# Fitting a minibinder to a DksA C4-type domain-containing protein

How do you cover a greasy patch of protein when charged side chains stand all around it? Leucines, valines and aromatic rings are readily buried, but a glutamate or an arginine gives up its water at a cost. That was the problem posed by our target, a DksA C4-type domain-containing protein from Oceanospirillaceae, whose mostly helical site mixed both kinds of chemistry.

Here is the target: MTTNEHNELRELIELRIEFLQALINENIQSAGQIQPEQGWPLSPKEERQSVEEKVIETAQLEILELTQSLVWLETDQAGRCEQCGSPIDMYKLKSAPANRCCESCIEQKCIELACTEQTGEQ

And here is the starting minibinder, 85 residues long: SSFLDTLAEELIDAVIKAKSSEEKLEAVKNVLRKSWEEIKNKSPTEIFMALIREVESRGLPVEIGREIMYLIFLLEFEERKEARQ

In silico complex, binder last:
Amino acid sequence: MTTNEHNELRELIELRIEFLQALINENIQSAGQIQPEQGWPLSPKEERQSVEEKVIETAQLEILELTQSLVWLETDQAGRCEQCGSPIDMYKLKSAPANRCCESCIEQKCIELACTEQTGEQ
Amino acid sequence: SSFLDTLAEELIDAVIKAKSSEEKLEAVKNVLRKSWEEIKNKSPTEIFMALIREVESRGLPVEIGREIMYLIFLLEFEERKEARQ
């Protein structure tokens, strides 16, 4: 990973975190108000508020993952898969900056999860 | 709105068809270019909410919506860099 690529990825991650924090702050007032009455279908307003809760939840998880990626960028393993140490394609990092694993290790993890779900042994 | 819902449908369809990160980025760019005059007036929050609404409606993983937002931000980041040069 070049110094320019490292700096660009850091800037991209920081911009994403800023966006996600603003998105959470913008939506947090609405999200805590959805509690559907027993057994009744959600109204269109309540369905929109339910989507807002999902957005906040997803954004919070993403911030945690991106923060881990910022820490990873400060190590000598920046740009290398955490599982096998192989270089990760810069386009893949920029398009999914919360990811710190190469395609092979991601694929292996998906296979393991699928096997566990199929067997029901969790 | 119906525009944001249609935009979300187009973005998701384009990303699902793409076979590589480079193809996904180009596909997103083409969808955004097609309707840029209306998109430039929309907040990123509105776009993300429409994406989450559409992935939920289709029973798709929310990560697809996150990926599309990453691609949109990457395109904006690259355009800002080119404008400064």

Every structure and every effect on binding described here was computed, and none was measured. A script chose the edits and applied them to the best design so far, which I'll call the incumbent.

## The face formed by binder helices 3 and 4

We began with P44F, E56L and L74S, and computed binding went down sharply. In the starting binder, P44 had rested on target F19, L74 had leaned on target K94, and E56 had only grazed target K54. The edited binder could not be placed with confidence, so I have no new contacts to offer and cannot single out a culprit.

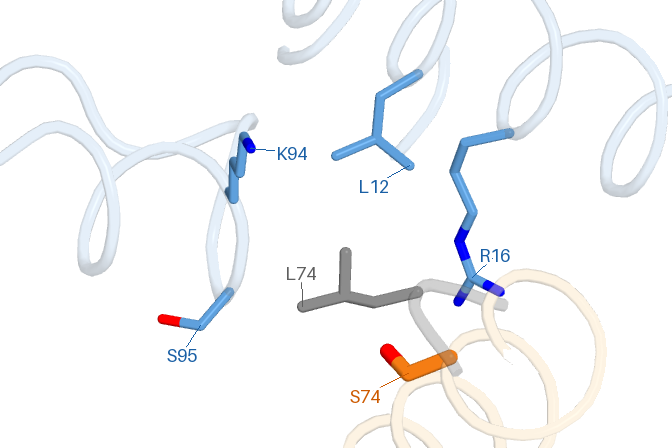
The binder's L74S edit, with the old side chain in gray, the new one in orange, and target L12, R16, K94 and S95 in blue. In every panel, a dashed line is a polar contact in that particular model; a bond that most other predictions lack is treated as absent in the text.

With F73Y and F77Y, the modelled interaction got weaker. Binder F73 had lain against target R16 and F19, and binder F77 against target E8, E11, L12 and L15. Tyrosine adds only a hydroxyl, but burying one without a hydrogen-bond partner is costly. That may have happened here, though there was no reliable structure to check.

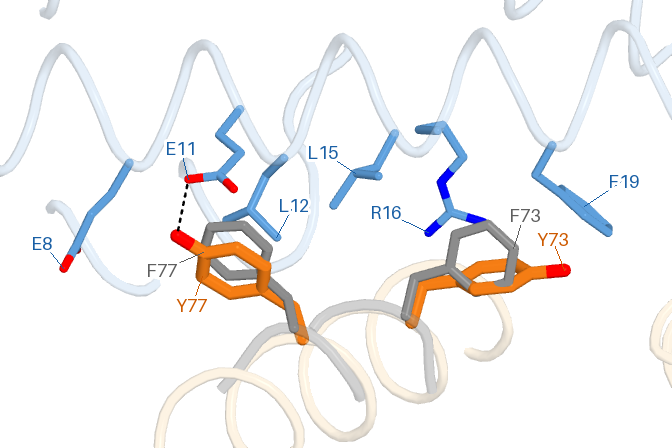
Binder edits F73Y and F77Y beside target E8, E11, L12, L15, R16 and F19.

The design pairing F48M with E78L was less likely to bind, by the model, and its position on the target was uncertain. It gave up a ring that had covered target L23 and V55, along with a glutamate that had sat near target E8 and formed a salt bridge with target K94. Either loss could have outweighed any relief from repulsion.

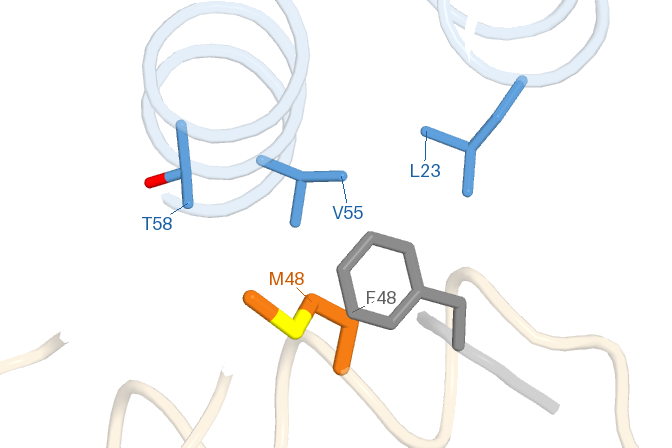
The binder's F48M edit near target L23, V55 and T58.

V62A and F77R together left computed binding about level. Binder position 62 lost its faint touch on target K54 and T58. The new arginine kept only target L15 from the old ring's neighbours, but formed a salt bridge with target E18 as the whole binder shifted. Perhaps the new arrangement repaid what was lost. The starting design remained the incumbent.

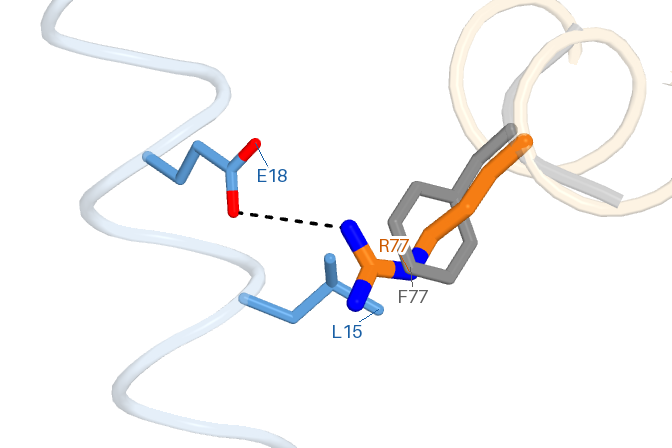
F77R near target L15 and E18, with the old binder laid onto the new pose.

## Binder helix 2 and the surface around target R16

E22S, on helix 2, made no real difference to predicted binding. Serine lay against target Y91 as glutamate had, which suggests that this contact needed neither the length nor the charge. The edit was not kept.

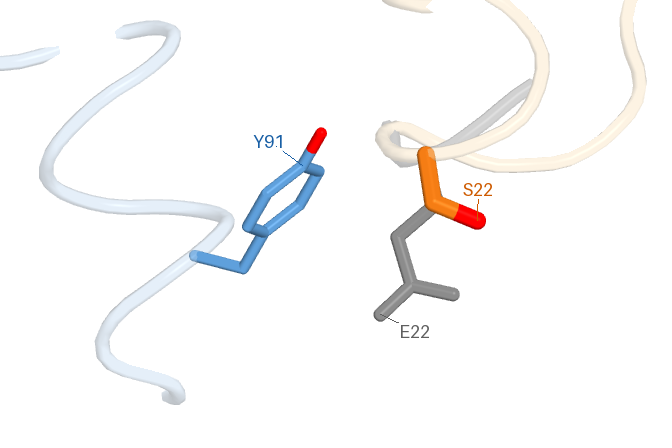
The binder's E22S edit next to target Y91.

Combining E22D with Y70P also produced a computed tie, and the incumbent stayed. The aspartate paired with target K92 but approached the like charge of target E103. Binder Y70 had touched target R16, E62 and P97, hydrogen-bonding to the first two, whereas proline merely rested on R16. You might expect a penalty for proline in a helix, but new contacts from binder K29 and L74 to target Y91 may have compensated.

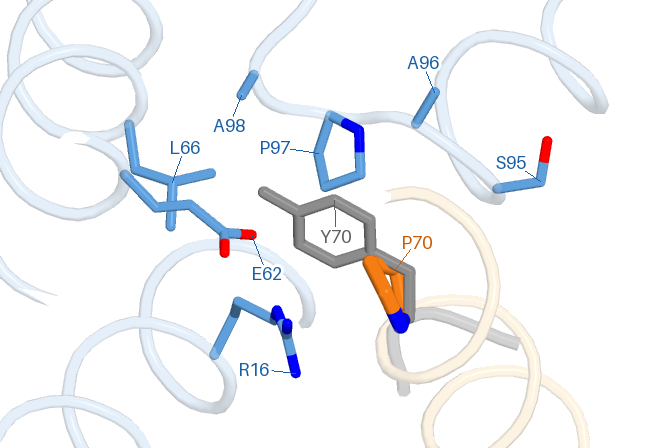
The binder's Y70P edit among target R16, E62, S95 and P97.

## Binder helix 3, from target V51 to F19

R53F was predicted to boost binding, and this design became the incumbent. Both side chains lay on target V51, and a plausible reading is that a nonpolar ring suited that valine better than a charged group did. Neighbours adjusted too: binder F48 reached target F19, and binder E56 replaced binder I52 against target K54.

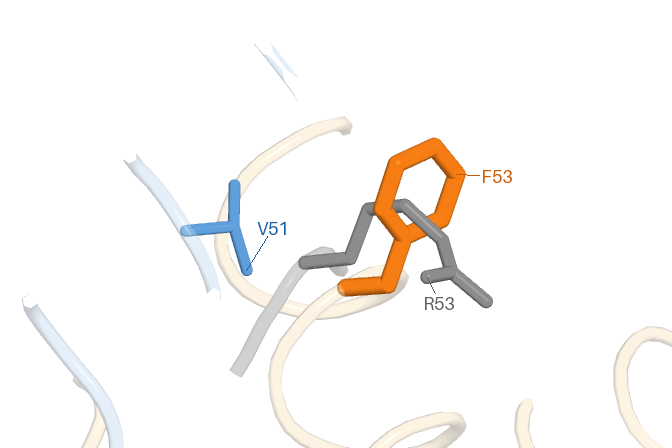
The binder's R53F edit beside target V51.

On that background came T45S and F48Y, and computed binding went up, so both were carried forward. Binder T45 had pressed on target L23, while serine only brushed that area. The tyrosine covered target F19, L23 and V55, just as phenylalanine had. These contacts don't explain the gain, and neither edit can claim it alone.

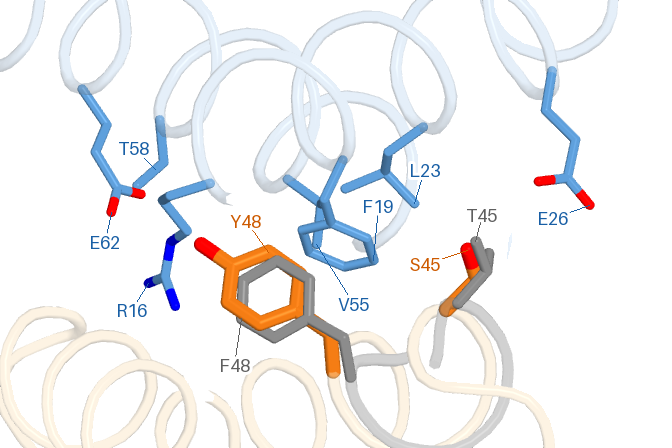
Binder edits T45S and F48Y with target F19, L23, E26 and V55.

## Binder helix 4 and its neighbours

The design with E22K and L74V was inferior by the score. Lysine removed a like-charge approach to target D89 but nearly let go of target Y91, and binder L25 lost that ring too. Meanwhile, binder position 74 traded target K94 for target L12. A looser hold around Y91 and K94 could account for the decline.

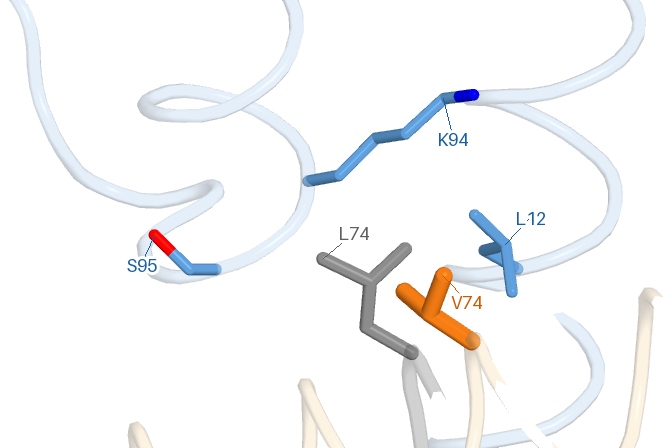
The binder's L74V edit near target L12, K94 and S95.

E56D with M69F was predicted to diminish binding, and the pair was dropped. The shorter acid lost the salt bridge that binder E56 had made with target K54. The phenylalanine, however, settled onto target R16 and F19, which methionine had scarcely reached. The lost bridge may have outweighed the added packing, although the edits were not tested apart.

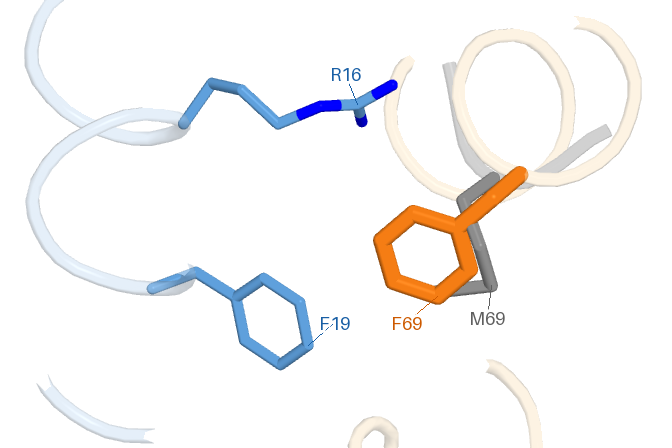
The binder's M69F edit beside target R16 and F19.

Next were F53R and Y70D, and the modelled interaction got stronger, giving a new incumbent. The restored arginine made no lasting contact, where the ring had touched target V51. At binder position 70, aspartate gave up tyrosine's hydrogen bond to target E62, stayed against target P97 and formed a salt bridge with target R16. Since phenylalanine had earlier beaten arginine at 53, it is tempting to credit Y70D, but only the pair was tested.

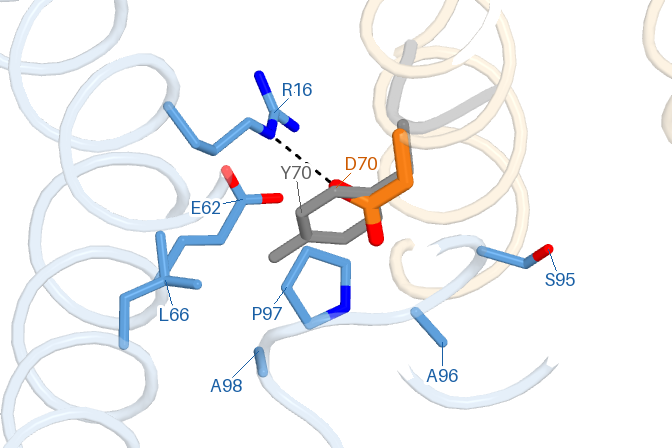
The binder's Y70D edit among target R16, E62, L66 and P97.

Computed binding held steady with D13N and R66K, and neither was adopted. Binder position 13, on helix 1, had no stable target contact in either form. Binder R66 had formed salt bridges with target E62 and E65, whereas lysine simply lay along target T58 and E62. Apparently those bridges were dispensable, at least with another long, positive side chain in place.

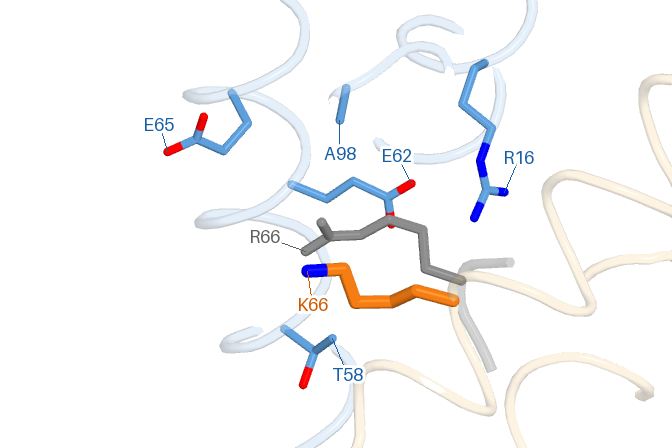
The binder's R66K edit near target T58, E62 and E65.

## Around two target rings, Y91 and F19

L25V left the binder about as likely to bind, by the model, so leucine stayed. The smaller valine still reached target Y91. Binder S21 and E22 came away from that ring while binder L74 joined it, which looks like a roughly even exchange.

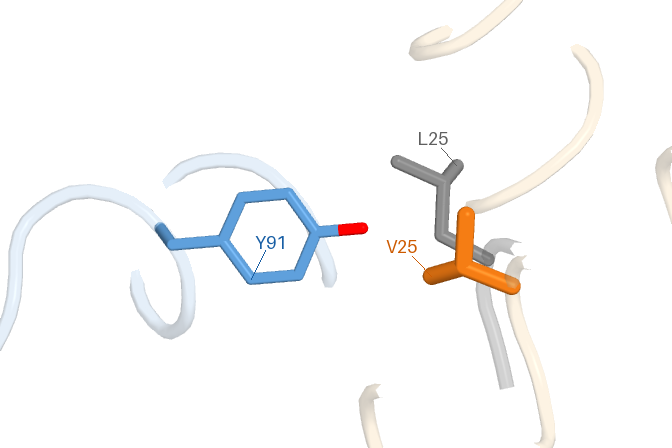
The binder's L25V edit beside target Y91.

When M49E, R66H and M69R arrived together, the modelled interaction got far weaker, and no trustworthy arrangement emerged. Binder M49 had skimmed target N27, E52 and V55, so a glutamate there risked repulsion from E52. Histidine replaced the arginine that had paired with target E62 and E65, and M69R put a charge where methionine had met target F19. Any of these could have hurt.

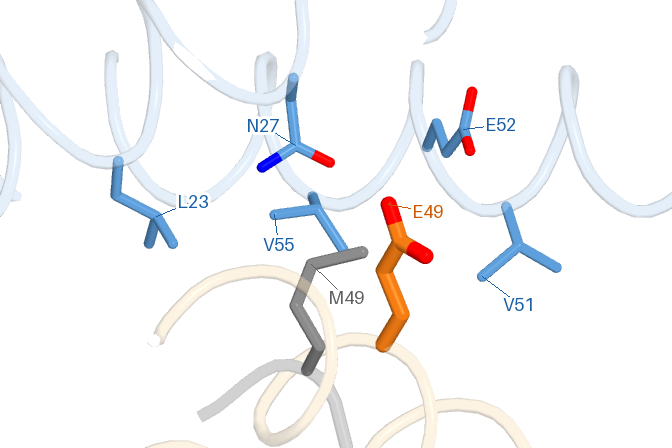
The binder's M49E edit near target N27, E52 and V55.

S45E with M69F proved superior by the score and took over as incumbent. Serine's hydrogen bond to target E26 gave way to a glutamate lying on target F19 and L23, despite the like charge of E26 nearby. Binder F69 kept methionine's contact with F19, and binder F73 gained target L12 and L15. Broader nonpolar contact may have paid for the repulsion. Notice that M69F had now appeared in both a losing and a winning pair, so its company or background seemed to matter.

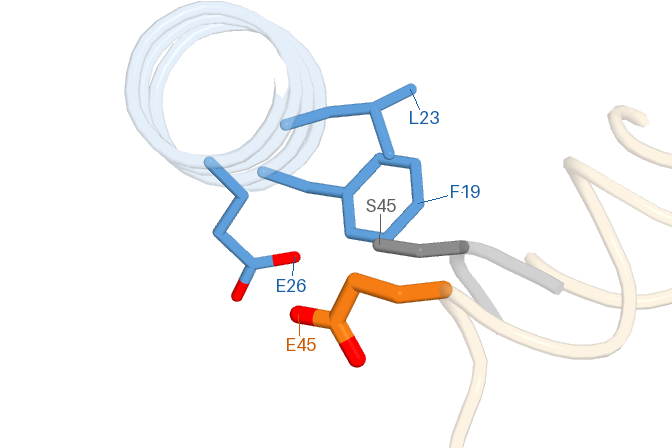
The binder's S45E edit beside target F19, L23 and E26.

## Along binder helix 4, from target E8 to T58

With E56D, D70S and K81R, the binder was more likely to bind, by the model, and all three were kept. This time aspartate at 56 did form a salt bridge with target K54, so it was not inherently too short. Binder D70 had paired with target R16 but sat near the negative target E62; serine shed both interactions and hydrogen-bonded to the backbone of target S95. Arginine at 81 retained lysine's bridge to target E8 and added target E11. Each change made chemical sense, and binder R66 also gained a hydrogen bond to target T58, so the credit cannot be divided.

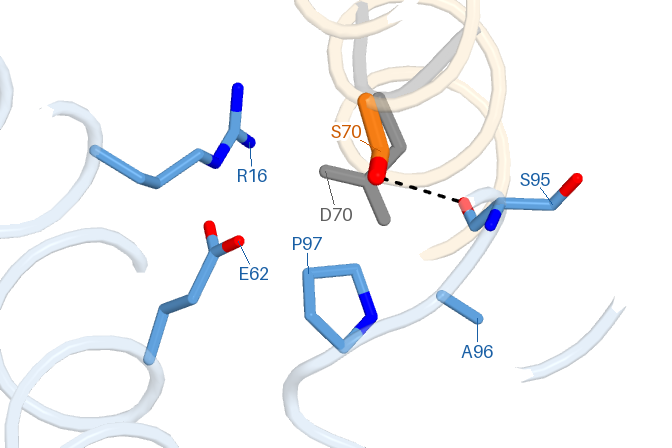
The binder's D70S edit among target R16, E62, S95, A96 and P97.

R66H, made alone, sent computed binding steeply down. Histidine still touched target T58 but lacked arginine's hydrogen bond to it. Recall that lysine had been tolerated earlier without such a bond. I would infer that reach, flexibility or positive charge mattered here, since histidine is shorter, stiffer and mostly neutral.

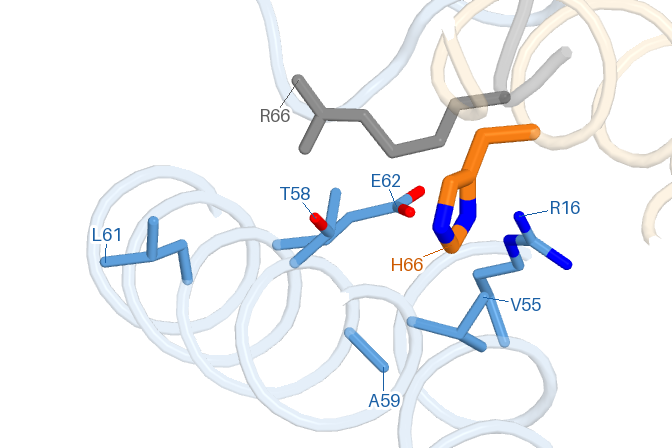
The binder's R66H edit near target T58, A59, L61 and E62.

F69M with F73A was predicted to diminish binding greatly. Binder F73 had spanned target L12, L15, R16 and F19, whereas alanine hardly reached L12. Methionine at 69 held target F19 but lost R16, and the hydrogen bonds from binder R66 and S70 disappeared as well. Earlier incumbents had managed with methionine, which casts suspicion on the missing ring at 73 without isolating it.

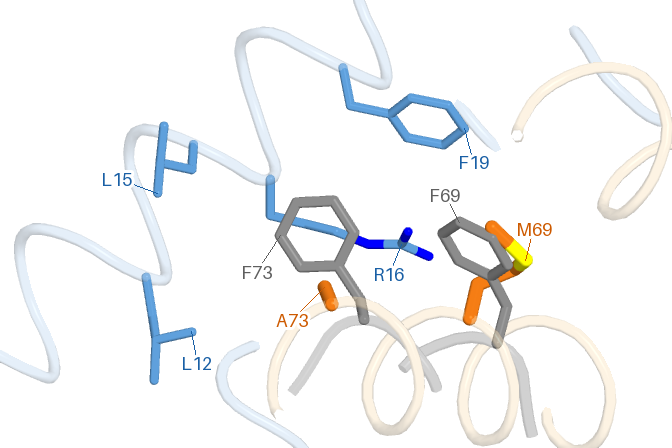
Binder edits F69M and F73A with target L12, L15, R16 and F19.

## The interface as a whole

The best design overall was the one completed by E56D, D70S and K81R. It differed from the start by T45E, F48Y, E56D, M69F, Y70S and K81R. Its computed binding was far stronger than the starting design's, and its interface was predicted with confidence.

Here is its sequence: SSFLDTLAEELIDAVIKAKSSEEKLEAVKNVLRKSWEEIKNKSPEEIYMALIREVDSRGLPVEIGREIFSLIFLLEFEERREARQ

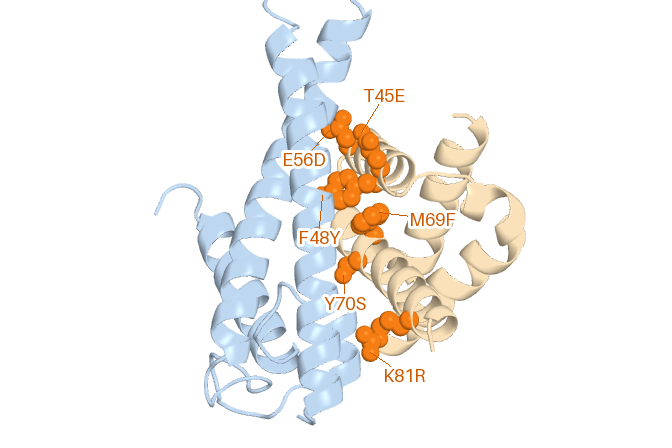
The whole final complex, with the target in pale blue, the binder in pale orange, and side chains that differ from the start as orange spheres.

So what did this target want from a binder? The predictions favored an aromatic core on helices 3 and 4. Binder Y48 covered target F19, L20, L23 and V55, while binder F69, F73 and F77 followed the target helix from F19 back to E8. Binder P44, M49 and I52 added nonpolar contact on target F19 and V55.

Around that core, the predictions favored polar side chains with partners in reach. The best design had an acid at binder position 56 for target K54, a serine at 70 for the backbone of target S95, an acid at 78 for target K94, and an arginine at 81 for target E8 and E11. Position 66 appeared to need a long, positive side chain near target T58 and E62. Binder positions 22 and 25 tolerated smaller residues but gained nothing from them.

The clearest thing to avoid was histidine at binder position 66. The predictions also went against designs that stripped the ring from 48 or 73, put tyrosine at both 73 and 77, placed arginine at 69 or shortened L74, though each of those warnings came from edits made in combination.